# Side-chain recognition between a minibinder and an Endozoicomonas Ref family protein

The target was a Ref family protein from Endozoicomonas.

Target sequence: MKRQQYKNLAASIGCLACEKMNMPGTPAQLHHPRAGQGMAQRASDYDVIPLCREHHQGSVLSVHMTPVEFKFLFGTEQQLSDETRQRVADLKQQSIGGSYD

Starting minibinder sequence: QSSSSSPSAEELRIIRSILKRFLDRELSPLPGHDRKLERKFRNKIKEILESLESEDAETVKEKINRLFSEQQREFRRLRRQ

Predicted starting complex, target first:
Amino acid sequence: MKRQQYKNLAASIGCLACEKMNMPGTPAQLHHPRAGQGMAQRASDYDVIPLCREHHQGSVLSVHMTPVEFKFLFGTEQQLSDETRQRVADLKQQSIGGSYD
Amino acid sequence: QSSSSSPSAEELRIIRSILKRFLDRELSPLPGHDRKLERKFRNKIKEILESLESEDAETVKEKINRLFSEQQREFRRLRRQ
């Protein structure tokens, strides 16, 4: 799967944190886990996690501002990245299973 | 059975941090004339705090997630008015 297609599908999931709160469909930004900064940015695009602005960078409960509280409620960045990969694979399988045209 | 135990001391500290942040950041900016809604959420926080030693960490997480989602639903309702 190409990098941009992966990112588009990941963003289409919506905020994973809101989904775990039973509030699905919240528009998401793509969070790059800390290890994906700098020259490795393109290689880390398969590690992105879809999070709304509040859960990405908000002051109350976000991966950036309150990482300990965020991890407690929603899981580690590794867990969320793995969940995102599974959801993207499922979405791609749905589109492939319907048609190759 | 390991999930049947009460939260650890570290988990209690994290839980209290989350609830304090919710109280200070989410409830304080609600419209000033909606004191019934603020009191409702303060009571829900009190109930969670009172149950910390009798409930496992996963149950407490579910209650906290429900607290946040209910607040977001009420905020969206107020925005439509």
């Amino acid at each position: 799967m190409k990098r941009q297609q992966y990112k588009n599908l990941a963003a289409s999931i919506g905020c994973l944190a809101c989904e775990k709160m039973n509030m699905p469909g919240t528009p998401a930004q793509l969070h790059h886990p800390r290890a994906g900064q700098g020259m490795a940015q393109r290689a880390s695009d398969y590690d992105v996690i879809p999070l709304c602005r509040e859960h990405h960078q908000g002051s109350v409960l976000s991966v950036h501002m309150t990482p300990v509280e965020f991890k407690f409620l929603f899981g580690t960045e590794q867990q969320l990245s793995d969940e995102t990969r599974q959801r993207v694979a499922d979405l791609k399988q749905q589109s492939i299973g319907g048609s190759y045209d | 059975q390991s999930s049947s135990s009460s939260p650890s001391a570290e988990e209690l500290r994290i839980i209290r941090s989350i609830l304090k942040r919710f109280l200070d950041r989410e409830l304080s900016p609600l419209p000033g004339h909606d004191r019934k809604l603020e009191r409702k959420f303060r009571n829900k926080i009190k109930e969670i705090l009172e149950s910390l030693e009798s409930e496992d960490a996963e149950t407490v997480k579910e209650k906290i997630n429900r607290l946040f989602s209910e607040q977001q639903r009420e905020f969206r309702r107020l925005r439509r008015q």

All structures and effects on binding described here came from computation, not from experiment.

## 1. Candidate N65L

The edit N65L, in the binder's third helix, was predicted to tighten binding. Asn65 had rested against the target's Met21. Leucine kept that contact and also reached the target's Leu73 and Phe74. These neighbours are all nonpolar, so they probably suited a hydrocarbon side chain better than an amide, which is costly to bury without hydrogen-bond partners. The candidate became the reference, the design on which further edits were made.

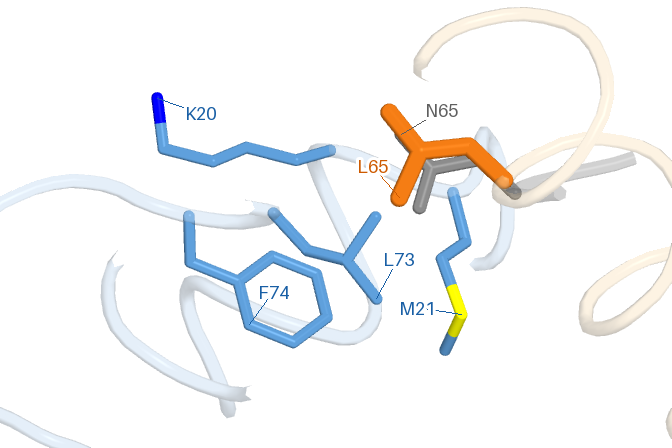
N65L, with the old side chain in gray, the new one in orange, and the target's Lys20, Met21, Leu73 and Phe74 in blue. These views use one predicted model apiece and draw its polar contacts as dashes; the description keeps to bonds found in a majority of the models.

## 2. Candidate F68L

With F68L, one turn further along the third helix, the design ranked about level with the reference. Phe68 had touched the target's Met21 and Leu61, whereas the smaller leucine reached only Met21. The binder's Phe22 picked up the target's Val60 and Leu61, which may have compensated, although binder residues Ile18, Glu26 and Leu65 lost touch with the target's Phe72, Val60 and Met21, respectively. Phe68 was retained.

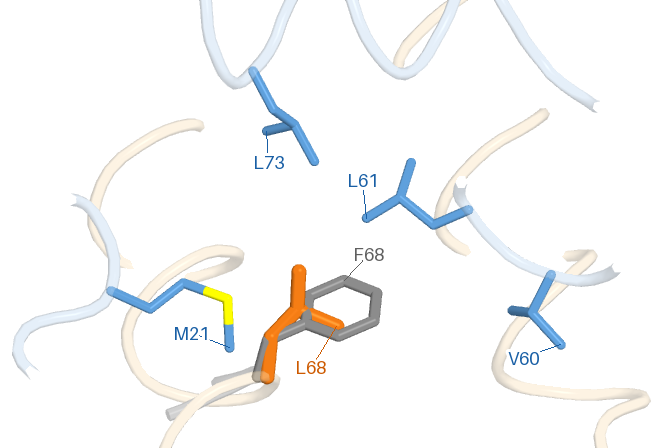
F68L beside the target's Met21, Val60, Leu61 and Leu73.

## 3. Candidate E55D and S69G

Together, E55D and S69G were expected to help. Binder position 55, in a loop, had no stable contact with the target as either acid. In the third helix, Ser69 had lain against the target's Met21 and Met23 and formed a hydrogen bond to the Met21 backbone, while glycine only grazed these methionines.

Removing a hydroxyl from nonpolar surroundings may have been favorable, but the diminished contacts did not explain the gain, and neither edit was tried alone. Both entered the reference, joining N65L.

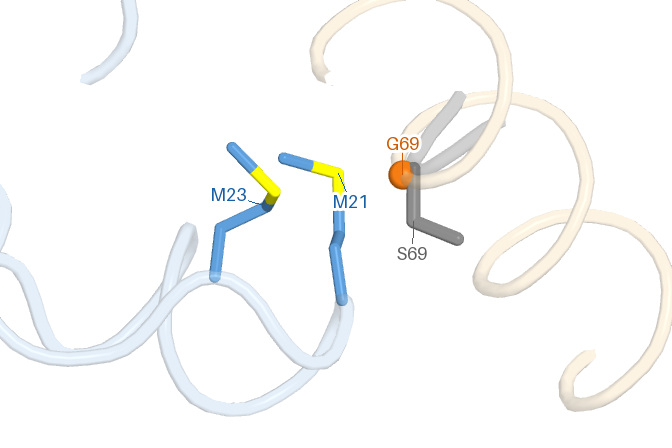
S69G next to the target's Met21 and Met23.

## 4. Candidate S28A

Predicted binding was essentially unchanged by S28A, in the binder's first helix. Neither serine nor alanine engaged the target consistently, so the hydroxyl apparently had no interface role to lose. Elsewhere, the binder's Lys61 slipped out of contact with the target's Leu73. The edit was not kept.

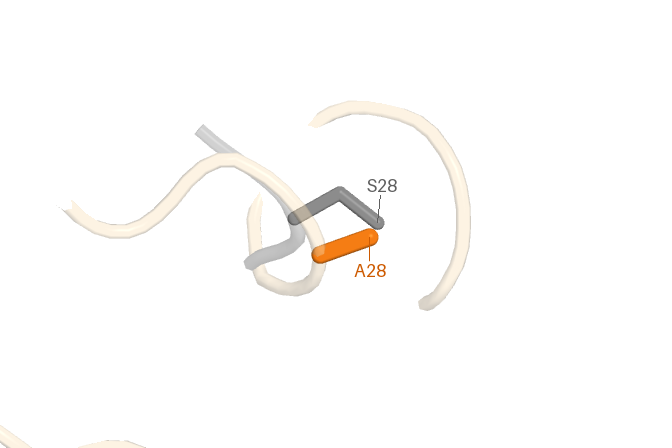
S28A, with no target residue near enough to be shown.

## 5. Candidate R25H and G32K

The pair R25H and G32K brought neither a predicted gain nor a loss. In the first helix, histidine lay against the target's Val60 as Arg25 had, suggesting that this contact did not require a long, positively charged side chain. Binder position 32, in a loop, found no lasting partner on the target as glycine or lysine. The reference stood.

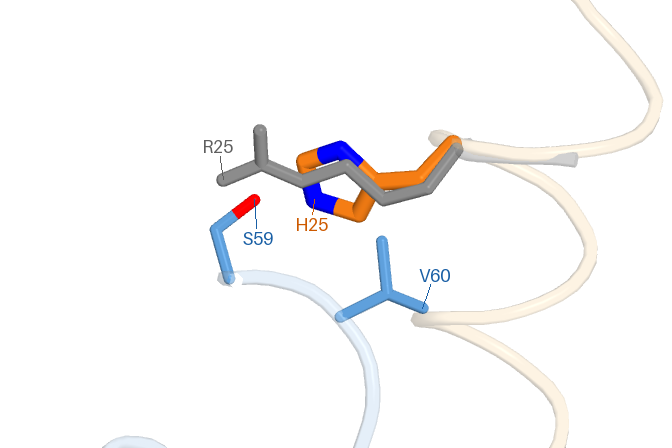
R25H near the target's Ser59 and Val60.

## 6. Candidate R73Q

R73Q, in the third helix, left the ranking about where it was. Arg73 had made a hydrogen bond to the backbone of the target's Asn22 and leaned on the neighbouring Met23. Glutamine preserved only the methionine contact. The bond therefore seemed to contribute little, as often happens where water can take a lost partner's place. Arginine stayed.

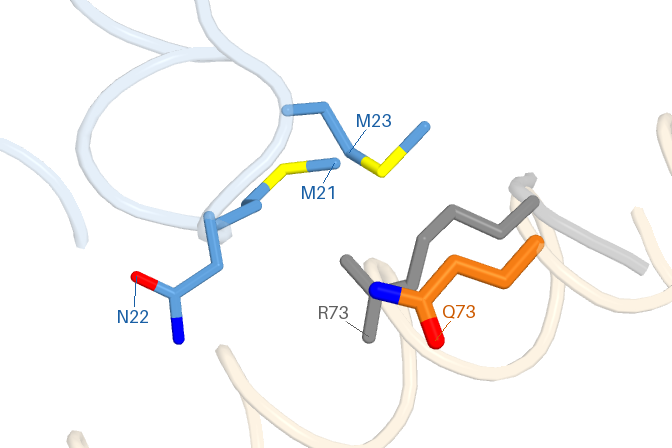
R73Q alongside the target's Met21, Asn22 and Met23.

## 7. Candidate I15V

The candidate carrying I15V was predicted to bind about as tightly as the reference. This first-helix position touched the target's Phe72 with either side chain, although the binder's Lys61 lost contact with the target's Leu73. Valine is branched and nonpolar like isoleucine, and despite being a carbon shorter it appeared to serve the aromatic ring adequately. The edit was set aside.

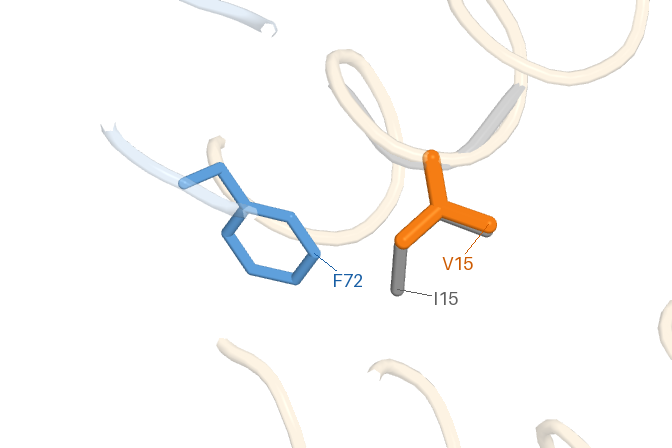
I15V against the target's Phe72.

## 8. Candidate L65Y

L65Y produced a predicted loss. In the reference, Leu65 of the third helix sat against the target's Leu73 and Phe74. Tyrosine kept these partners, added the target's Lys20 and Met21, and formed a hydrogen bond to the Leu73 backbone. Elsewhere, the binder's Phe22 met the target's Val60, but binder residues Ile18 and Lys61 parted from the target's Phe72 and Leu73, respectively.

The bulky phenol may have disturbed the surrounding fit, or its hydroxyl may have been costly to bury. Taken with the asparagine result, this suggested a site best filled by a medium-sized nonpolar side chain, even though a larger one touched more of the target. Leu65 remained.

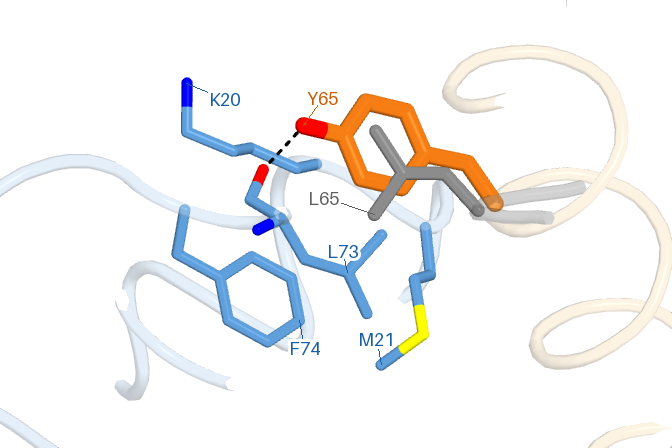
L65Y among the target's Lys20, Met21, Leu73 and Phe74.

## 9. Candidate R25D and R73Q

Combining R25D with R73Q made no appreciable difference to predicted binding. The binder's Asp25 still touched the target's Val60, and Gln73 again held the target's Met23 while giving up the bond to the backbone of its Asn22. A salt bridge appeared between the binder's Arg21 and the target's Glu69. It could have offset a loss, though earlier candidates had already suggested that both replaced arginines were dispensable. Neither edit was adopted.

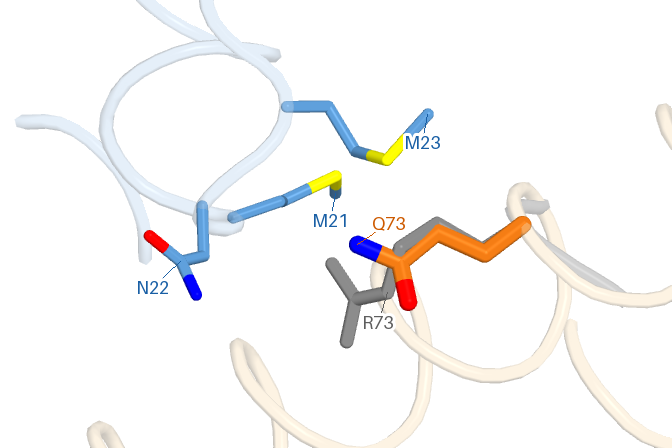
R73Q with the target's Met21, Asn22 and Met23.

## 10. Candidate R25N

On its own, R25N was expected neither to help nor to hurt. Asparagine met the target's Val60, as arginine, histidine and aspartate had. A valine side chain offers no charge or hydrogen-bonding group, which may explain why this first-helix position was so indifferent to polar chemistry. The reference kept Arg25.

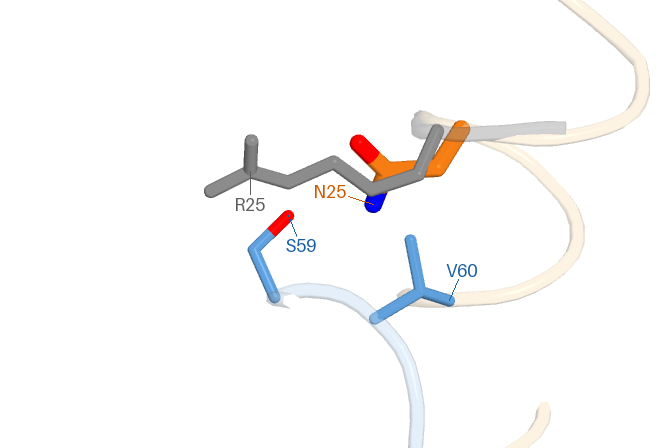
R25N beside the target's Ser59 and Val60.

## 11. Candidate F22N

With F22N, in the first helix, the design was predicted to bind more tightly. Binder position 22 made no persistent contact with the target before or after the edit. The new interaction arose on the third helix, where the binder's Arg76 formed a hydrogen bond to the target's Thr26.

Removing the large ring may have let the helices settle differently against the target, but the contacts did not establish a mechanism. F22N was carried into the new reference.

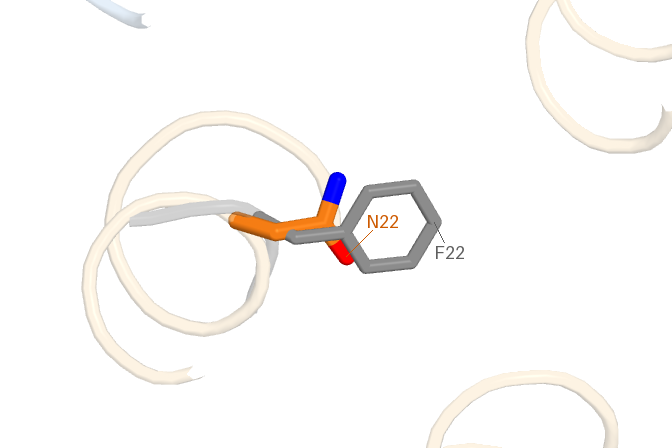
F22N, with no target residue close enough to appear.

## 12. Candidate E74A

E74A ranked alongside the new reference. Although it followed the contacting Arg73 in the third helix, binder position 74 had no regular target partner as glutamate or alanine. Consecutive helical residues point in different directions, which probably explained why this charge could be removed so freely. The edit was dropped.

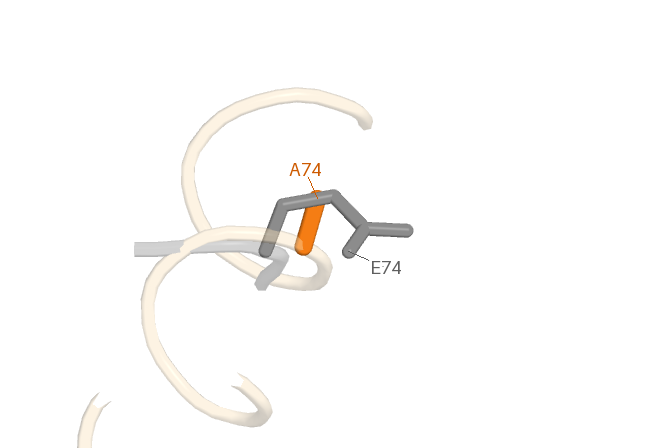
E74A, without any target residue in drawing range.

## 13. Candidate E47S

No clear change in predicted binding followed E47S, in the binder's second helix. Neither side chain was in sustained contact with the target. The binder's Arg25 gained a hydrogen bond to the target's Ser59, showing that an added bond need not raise the ranking. Glu47 was retained.

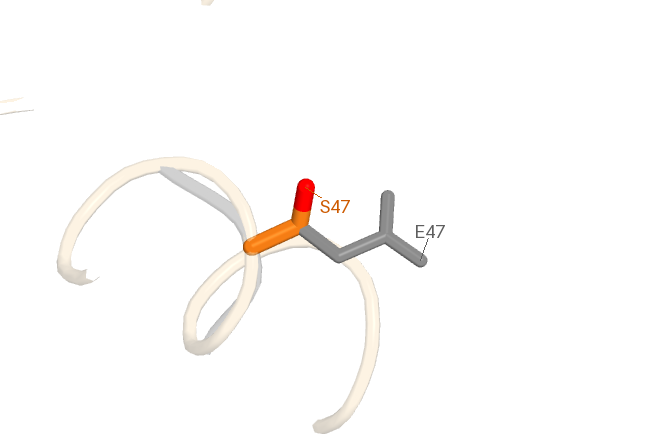
E47S, too far from the target for any of its residues to be drawn.

## 14. Candidate S8D

The prediction for S8D was neutral. This position lay in the loop before the binder's first helix, and neither serine nor aspartate held on to the target, so the added negative charge presumably had little to attract or repel. The reference was unchanged.

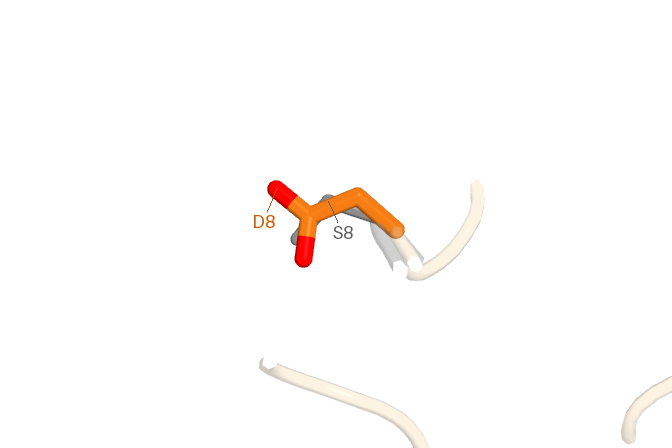
S8D, with no target residue nearby to display.

## 15. Candidate R25S and F68L

R25S and F68L together ranked about the same as the reference. The binder's Ser25 maintained the contact with the target's Val60. Phe68 had spanned the target's Met21, Leu61 and Leu73, and leucine again reached only Met21. The binder's Gln72 also came to touch that methionine, while its Glu26 left the target's Val60.

Leucine was thus tolerated even without the binder's Phe22, which weakened the idea that this ring had compensated in candidate 2. Neither edit was taken forward.

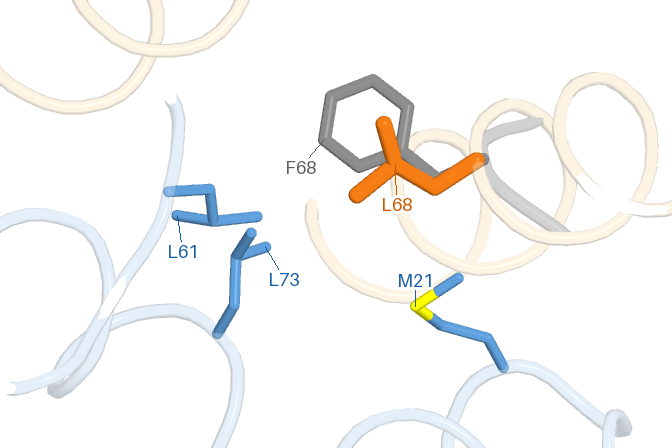
F68L near the target's Met21, Leu61 and Leu73.

## 16. Candidate K61Y

With K61Y, in the third helix, the design was predicted to bind far more weakly. Lys61 had lain along the target's Phe72 and Leu73 and donated a hydrogen bond to the Phe72 backbone. Tyrosine lost Phe72 altogether, staying against Leu73 and bonding to that residue's backbone instead. A renewed bond from the binder's Arg73 to the backbone of the target's Asn22 did not make up the difference.

Lysine's flexible chain can cover nonpolar surface while delivering a charged amine to a backbone carbonyl, an arrangement that a rigid, neutral ring probably could not reproduce. The edit was rejected.

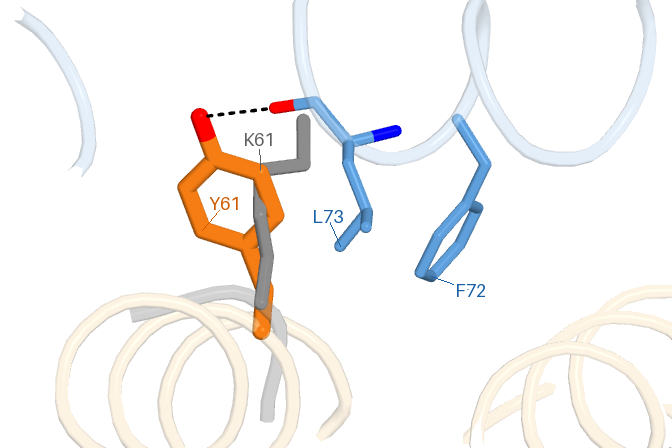
K61Y beside the target's Phe72 and Leu73.

## The final design

The best design was candidate 11, which carried F22N, E55D, N65L and S69G. It ranked far higher than the starting design, and its interface was predicted with confidence.

Final sequence: QSSSSSPSAEELRIIRSILKRNLDRELSPLPGHDRKLERKFRNKIKEILESLESDDAETVKEKILRLFGEQQREFRRLRRQ

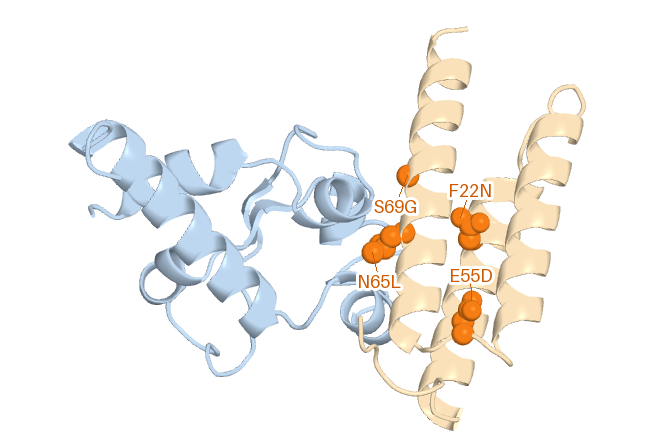
The whole final complex, with the target in pale blue, the binder in pale orange, and side chains that differ from the start as orange spheres.

## What the target wanted from a binder

The predictions favored nonpolar coverage of the target's Phe72, Leu73 and Phe74, supplied by the binder's Ile14, Ile15 and Ile18 in the first helix and Ile64, Leu65 and Phe68 in the third. Position 65 did best with leucine, ahead of both polar asparagine and bulky tyrosine. Smaller nonpolar side chains were tolerated at positions 15 and 68.

Among the binder's polar residues, Lys61 had the strongest case for preservation, although only tyrosine was tried in its place. Hydrogen bonds also ran from binder Ser17 to target Glu69, from binder Arg21 to the backbone of target Ser59 and Val60, and from binder Arg76 to target Thr26, but these residues were never edited. Binder position 25 accepted varied polar side chains, and position 73 accepted glutamine.

The predictions also preferred asparagine to phenylalanine at binder position 22, and favored Gly69 together with Asp55, for reasons the contacts left open. They argued against tyrosine at 61 or 65, where new hydrogen bonds came with the loss of existing contacts around the target's Phe72.